# Fitting a minibinder to the sheet of NapD

The surface our binder covers is mostly a face of β-strands, with a short helical stretch at one edge. It offers hydrophobic side chains alongside charged ones, and it belongs to the chaperone NapD from Burkholderiales. The binder has 63 residues arranged in three helices.

Target sequence: MSGEPQRRGDEIHIAGSLVHARLAEVAQVCAAIATLPNADVVQASVDGRLVVVLEAGSARDIVAVLDEIRNLPGVLNVALVYQHAEPTAAMLEEMTP

Starting binder: PSPEERLRREIERKFDEASENGDLLVVLVAVLRRQIERLPKKYHRHLEEILARAEEILRRRAQ

Here is the predicted structure of the unmutated complex.
């Protein structure tokens, strides 16, 4: 097969999670999450609640990123709030002839 | 059902579940905004409609 269209998976998953961090470690947790390719801290509160958006090519990759976040120093809890998946072919419909 | 209708139903269900919990609603807003950035424009009407409703609730709760 000439070049599989995606090595990243054949779906686009977008998920939202609520991460609770120790108050003293919020900046460190945000910095650690920023190093992850599939996660983005979009809001952080002074009381240690972080809103983190996840993007990945598969449900497995979403679970893996959540597990990585759960294991970060200073993270008390991670709750997956919402996840949506869309086939990549539907995305390419507008980008190809 | 069409992909647009599937997404609409899914998001409406999540909005109903989250509408009375501000933390969950904030997370939903963040996801909706990312979906608008990533998904084709054919999905945007429904996402923007739910986003506007969610943001209104959050604005009223912030008073």
């Amino acid at each position: 097969m000439s070049g599989e269209p995606q090595r990243r998976g054949d779906e686009i998953h977008i998920a939202g999670s609520l991460v609770h961090a120790r108050l003293a470690e919020v900046a460190q947790v945000c910095a650690a999450i920023a190093t992850l390719p599939n996660a983005d801290v979009v809001q952080a509160s002074v009381d240690g609640r972080l809103v983190v958006v996840l993007e990945a090519g598969s449900a497995r990759d979403i679970v893996a990123v959540l597990d990585e976040i759960r294991n970060l120093p200073g993270v008390l809890n991670v709750a997956l709030v919402y996840q949506h998946a869309e086939p990549t072919a539907a995305m390419l419909e507008e980008m190809t002839p | 059902p069409s992909p647009e209708e599937r997404l609409r139903r899914e998001i409406e269900r999540k909005f109903d579940e989250a509408s009375e919990n501000g933390d969950l609603l904030v997370v939903l807003v963040a996801v909706l905004r990312r979906q608008i950035e990533r998904l084709p424009k054919k999905y945007h009407r429904h996402l923007e409609e739910i986003l506007a409703r969610a943001e209104e609730i959050l604005r009223r709760r912030a008073q």

Every structure and binding effect discussed here is a computational prediction, not a measurement. Each step mutates the current lead, the best design so far, and is judged against it.

## Step 1: L7A, E10V, L28R

Could you say whether L7A, E10V and L28R together favour binding?

Prediction: No, they are strongly unfavourable.

In the starting design, L7 and E10 of helix 1 rest against the target's H84, with E10 also hydrogen bonding to it. E10 and helix 2's L28 touch the target's Y82. The variant has no reliable pose, so we can only infer that losing the hydrogen bond, or putting a charge beside the ring, is costly.

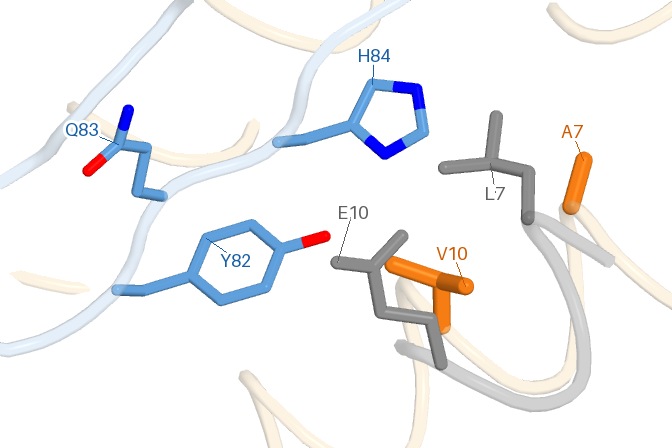
E10V and L7A, overlaid on the earlier pose near the target's Y82, Q83 and H84, with old side chains gray, new ones orange and target residues blue. Throughout, dashed lines are the polar contacts of just the one model drawn; some don't hold up in repeat predictions, and the text doesn't count them.

## Step 2: L7D, R34A, L39D

Is the L7D, R34A, L39D variant predicted to strengthen or weaken binding?

Prediction: It weakens binding greatly.

R34 in helix 2 lies across the target's I14 and V53 and forms salt bridges with its D40 and E55. Alanine gives up nearly all of this. In the loop, D39 loses leucine's contact with the target's E86 and M91, while D7 still touches its H84. Making the binder more negative beside an acidic patch plausibly hurts.

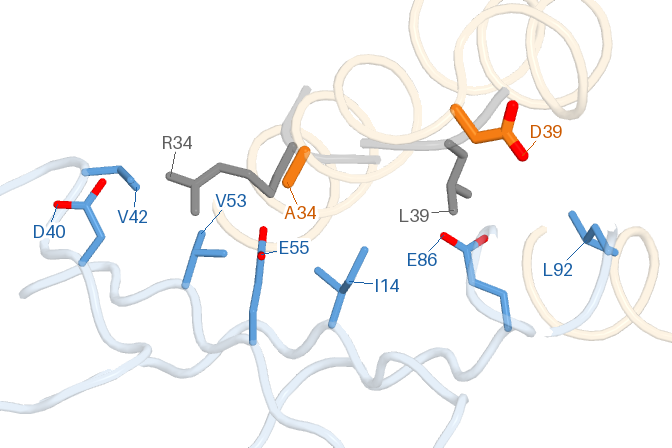
R34A and L39D near the target's I14, D40, V53, E55 and E86.

## Step 3: R38Y

Is the R38Y variant a stronger or weaker binder than the current lead?

Prediction: Much weaker.

R38 in helix 2 covers the target's I14 and pairs with its E55. Tyrosine keeps that packing and reaches the target's I12, but replaces the salt bridge with a hydrogen bond. Farther away, the binder's E10 loses its bond to the target's H84. Extra packing apparently cannot stand in for the positive charge.

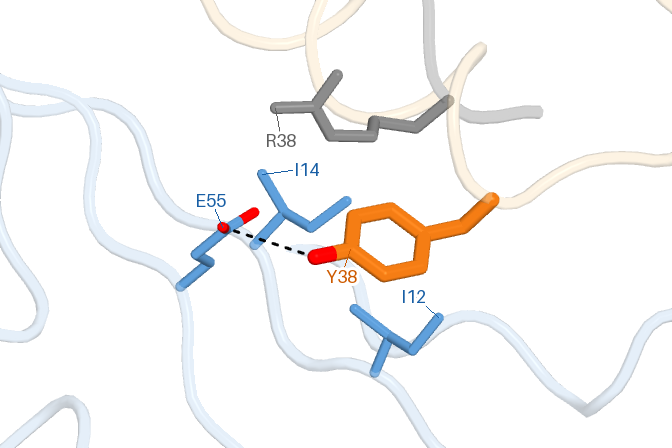
R38Y beside the target's I12, I14 and E55.

## Step 4: H46V

Would you call H46V a favourable change for binding?

Prediction: Yes, favourable.

Neither residue at this helix 3 position holds a contact with the target, so the effect is presumably indirect. Elsewhere, the binder's E10 gains a hydrogen bond to the target's Y82, K14 gains one to the backbone of the target's V81, and L39 reaches the target's I14. H46V joins the current lead.

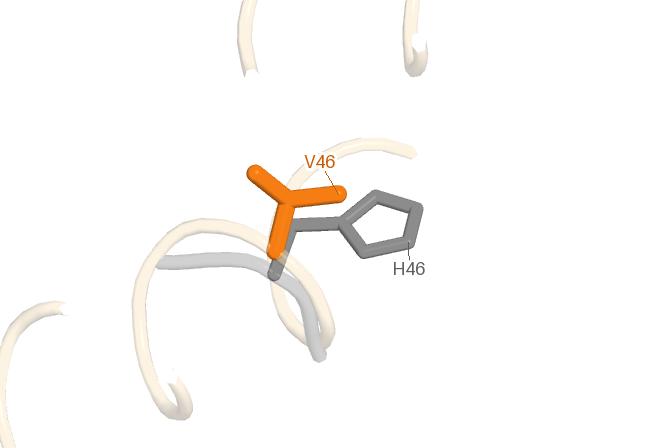
H46V, with no target residue near enough to draw.

## Step 5: L24A, V26A, Y43L

Should we expect L24A, V26A and Y43L to strengthen or weaken binding?

Prediction: They weaken it sharply.

In helix 2, A24 only brushes the target's V81, which leucine packs against, and position 26 remains marginal. In helix 3, L43 loses tyrosine's hydrogen bond and packing with the target's E86. The binder's E10 and I11 also leave the target's Y82. We cannot assign the loss to any one mutation.

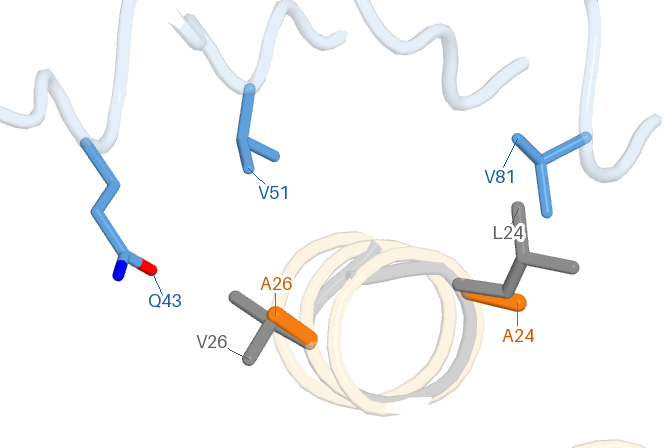
L24A and V26A near the target's Q43, V51 and V81.

## Step 6: V31S, L39Y, Y43K

Do V31S, L39Y and Y43K make a stronger or weaker binder than the current lead?

Prediction: A far weaker one.

S31 in helix 2 still meets the target's Y82, but offers it a polar group in place of valine's hydrocarbon. Y39 shifts from the target's I14 and E86 to its I12 and M91, and K43 lets go of its E86. The binder's E10 loses its hydrogen bonds too, suggesting a widespread disturbance.

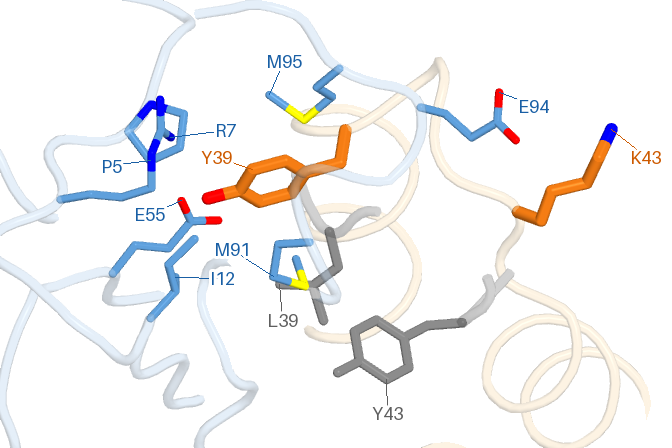
L39Y and Y43K, with the old binder overlaid on the new pose, near the target's I12, E55, M91 and E94.

## Step 7: L28M, R34K, R38Y

Is the combination of L28M, R34K and R38Y favourable for binding?

Prediction: No, it is very unfavourable.

M28 loses leucine's contact with the target's Y82. K34 keeps the salt bridge to the target's D40 but not to its E55, and Y38 again offers E55 only a hydrogen bond. That carboxylate loses its charged partners, a likely cost given step 3.

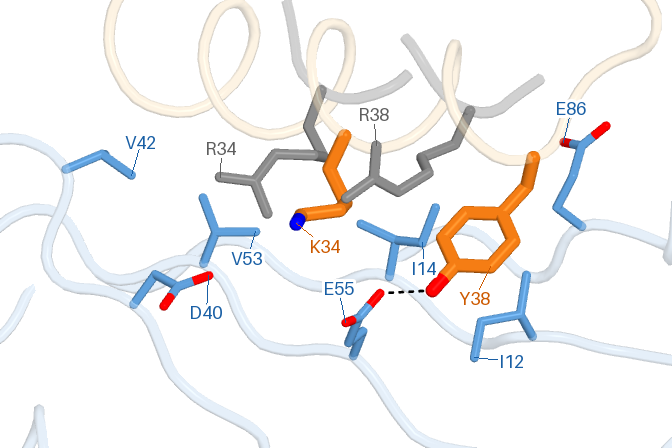
R34K and R38Y near the target's I12, I14, D40, V53 and E55.

## Step 8: R34I, P40S, K41H

Are R34I, P40S and K41H predicted to strengthen or weaken binding?

Prediction: They weaken it substantially.

I34 preserves packing on the target's I14 and V53 but cannot pair with its acids. In the loop, S40 trades proline's contact with the target's M91 for a backbone hydrogen bond to its E86. Position 41 stays peripheral. The missing salt bridges are a reasonable suspect, though a looser loop could contribute.

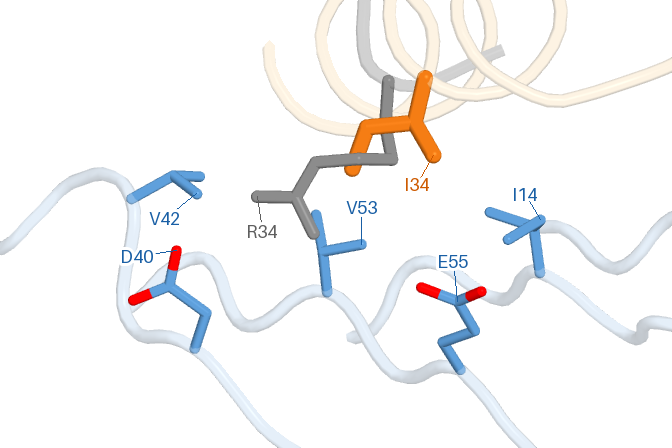
R34I beside the target's I14, D40, V42, V53 and E55.

## Step 9: I11L, Q35M, Y43L

Is the I11L, Q35M, Y43L variant stronger or weaker than the current lead?

Prediction: Stronger.

In helix 2, Q35 packs only on the target's I14, whereas methionine also reaches its Y82 and H84. A flexible, nonpolar chain seems well suited to that space. L11 in helix 1 keeps isoleucine's contact with the target's Y82, and L43 touches its E86 without tyrosine's hydrogen bond. The gain belongs to the set, and all three mutations carry forward.

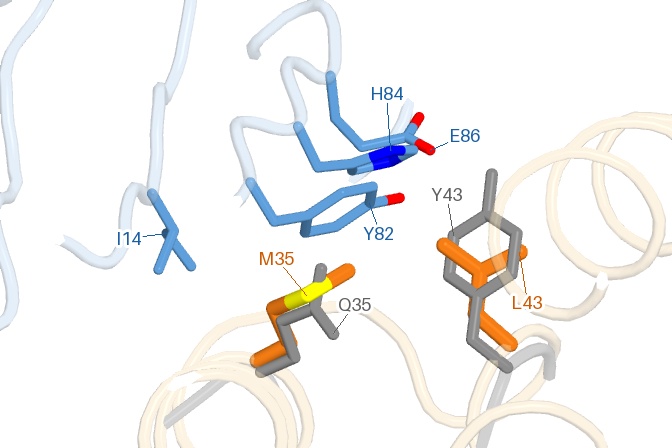
Q35M and Y43L near the target's I14, Y82, H84 and E86.

## Step 10: L11M, D23N, V27T

Could you say whether L11M, D23N and V27T are favourable for binding?

Prediction: No, they are highly unfavourable.

In helix 2, N23 keeps its packing but loses aspartate's salt bridge to the target's R49. V27 sits over the target's G16, S17, L18, V51 and V81; threonine brings a hydroxyl into this largely nonpolar site and loses L18. Either change could be costly. M11 stays on the target's Y82, while M35 slips off it.

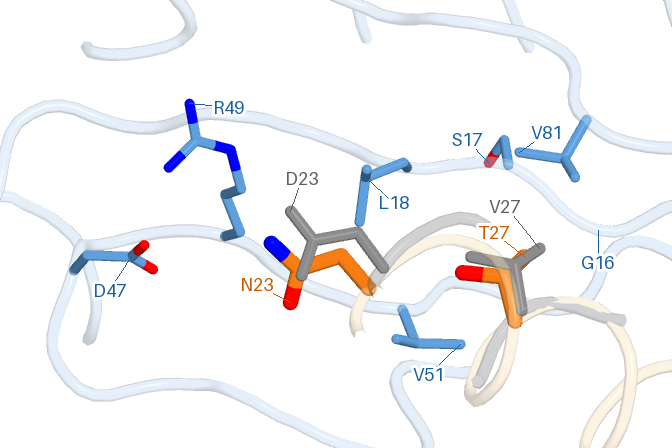
V27T and D23N near the target's G16, S17, L18, R49, V51 and V81.

## Step 11: K42M

Is K42M expected to strengthen or weaken binding?

Prediction: Neither; binding stays about the same.

In the current lead, K42 of helix 3 only grazes the target's A90, and methionine makes no lasting contact. There seems little here to lose, and we leave the mutation behind.

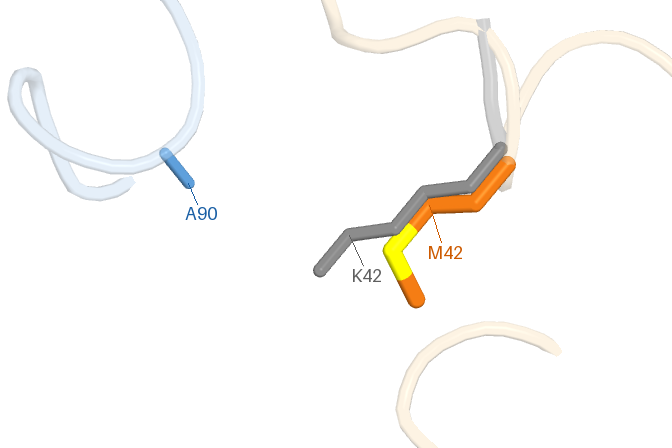
K42M near the target's A90.

## Step 12: E20G

Does E20G give a stronger or weaker binder than the current lead?

Prediction: Neither, the two are about level.

This loop position has no stable contact with the target as glutamate or as glycine, which fits the lack of effect. E20 stays.

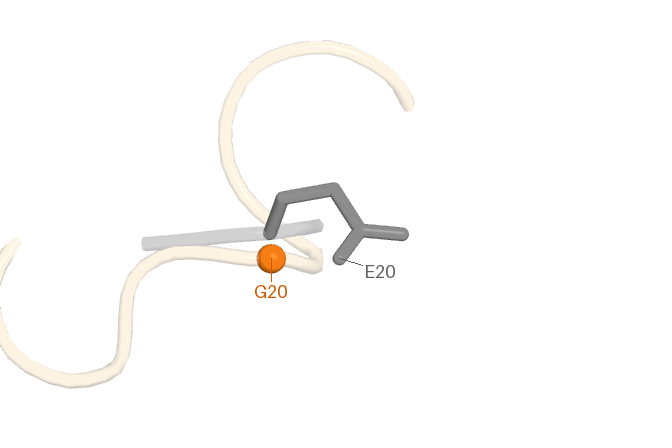
E20G, with no target residue within drawing range.

## Step 13: R6E, V29A, I57A

Would you call R6E, V29A and I57A favourable for binding?

Prediction: They are neutral, neither helpful nor harmful.

These positions, one in each helix, lie off the interface before and after. That probably explains why even a charge reversal is tolerated. The current lead is unchanged.

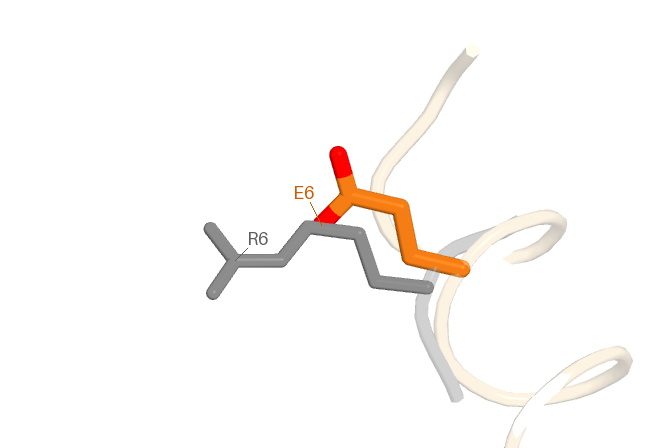
R6E, with no target residue close enough to show.

## Step 14: L11W, L28Y, P40L

Is the L11W, L28Y, P40L variant predicted to strengthen or weaken binding?

Prediction: It weakens binding severely.

L11 and L28 both pack against the target's Y82, and P40 against its M91. With no dependable pose for the variant, we have no new contacts to inspect. The bulky aromatics may crowd the tyrosine, or removing proline may unsettle the loop.

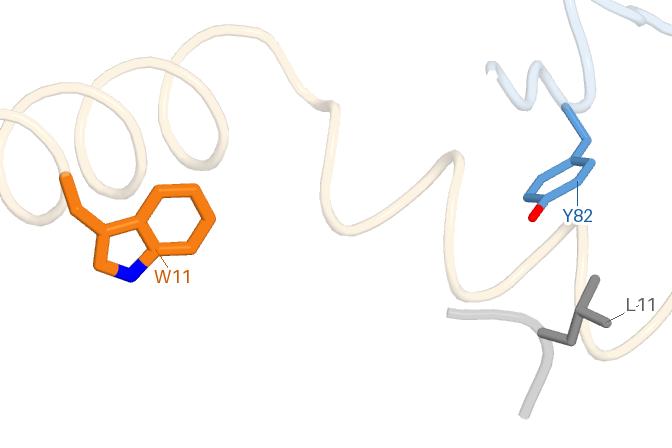
L11W overlaid on the earlier pose beside the target's Y82.

## Step 15: A18V, L24A, I57A

Do A18V, L24A and I57A give a stronger or weaker binder than the current lead?

Prediction: A stronger one.

Position 18 in helix 1 and position 57 in helix 3 stay off the target, while A24 gives up most of leucine's contact with the target's V81. The contacts do not explain the gain. Notice that L24A, like Y43L, also appears in the unfavourable step 5, so the surrounding sequence seems to matter. All three mutations enter the current lead.

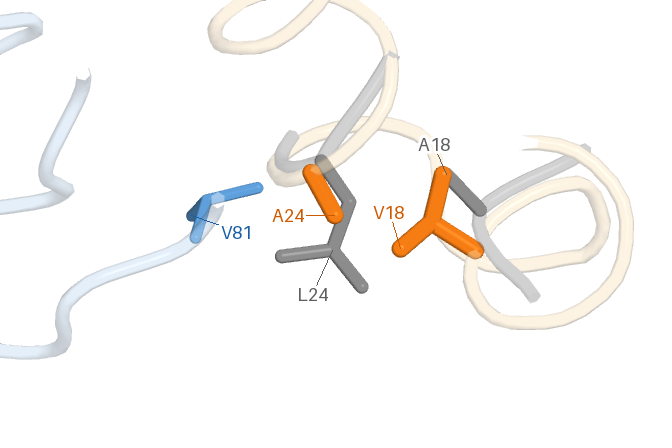
L24A and A18V, with the target's V81.

## Step 16: V26A

Is V26A a favourable change for binding?

Prediction: It is neutral.

Valine and alanine alike only skim the target's Q43 and V51, so the larger side chain appears to add little. V26 stays.

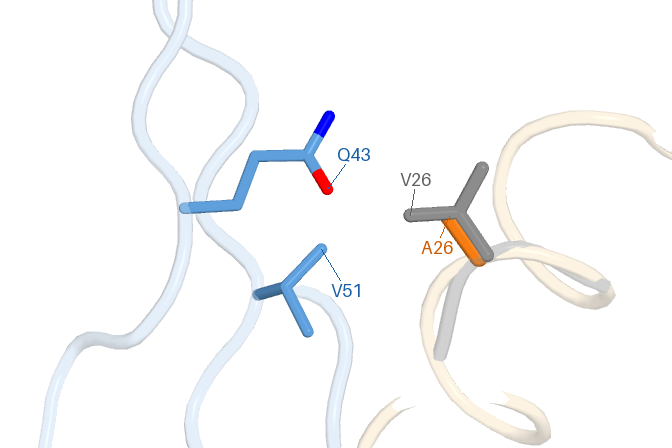
V26A near the target's Q43 and V51.

## Step 17: L7A

Should we expect L7A to strengthen or weaken binding?

Prediction: Neither; binding is roughly unchanged.

By now L7 only brushes the target's Y82 and H84, and alanine still grazes H84. This hints that E10V or L28R matters more in step 1, although the background differs. We keep L7.

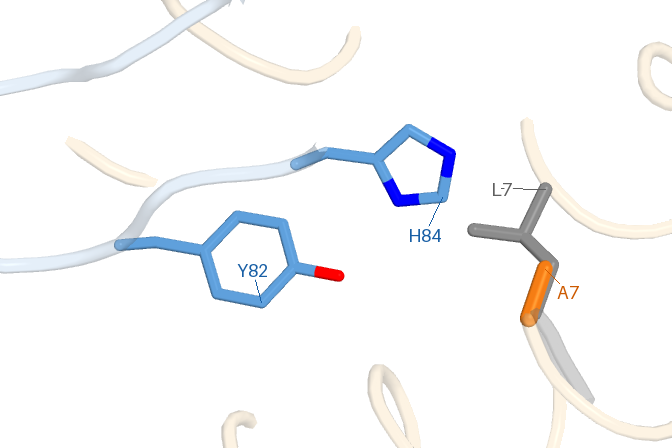
L7A near the target's Y82 and H84.

## Step 18: A24K, V26A, V29A

Is the A24K, V26A, V29A variant stronger or weaker than the current lead?

Prediction: Neither, it is about on par.

K24 restores packing on the target's V81, presumably through its hydrocarbon stem. A26 remains marginal and A29 stays off the target, while E10 loses its hydrogen bond to the target's H84. None of these mutations is kept.

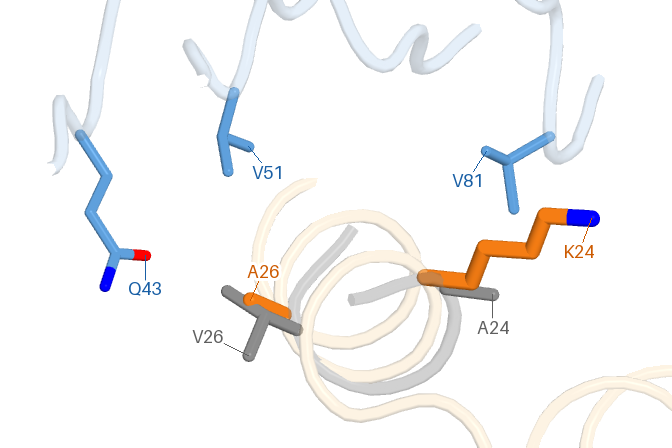
V26A and A24K near the target's Q43, V51 and V81.

## What this target wants from a binder

The best design comes from step 15 and carries I11L, A18V, L24A, Q35M, Y43L, H46V and I57A. It is predicted to bind far better than the start, with a confidently modelled interface.

Final binder: PSPEERLRRELERKFDEVSENGDALVVLVAVLRRMIERLPKKLHRVLEEILARAEEALRRRAQ

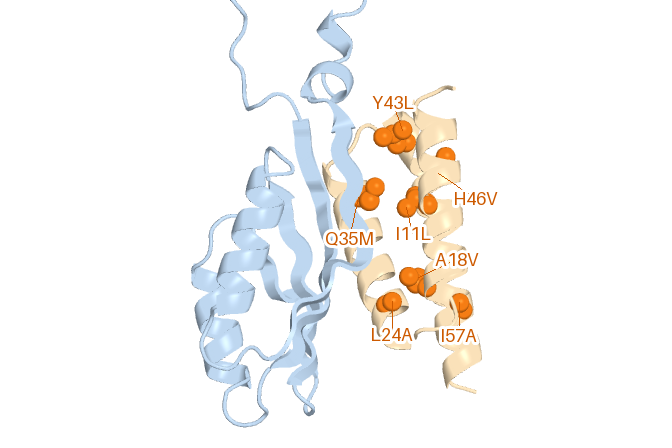
The final complex, with the target pale blue, the binder pale orange and side chains that differ from the start as orange spheres.

The predictions favour a nonpolar centre bordered by matched charges. The binder's V27 and V31 lie over the target's G16, where the absence of a side chain lets a helix come close. L11, L28, V31 and M35 surround the target's Y82, while E10 hydrogen bonds to its Y82 and H84, and K14 to the backbone of its V81. In the loop, L39 covers the target's I14 and P40 its M91.

For the charges, the predictions favour D23 opposite the target's R49, and arginines at 34 and 38, whose stems cover the target's I14 while their tips pair with its acids. Only R38 is tested alone, so the case for the others rests on combined mutations.

With that caution, the predictions argue against removing these salt bridges, putting polar residues at binder positions 27, 28 or 31, or crowding the target's Y82 with large aromatics. Binder positions 7, 20, 26 and 42 look tolerant, and H46V suggests that positions away from the target also deserve attention.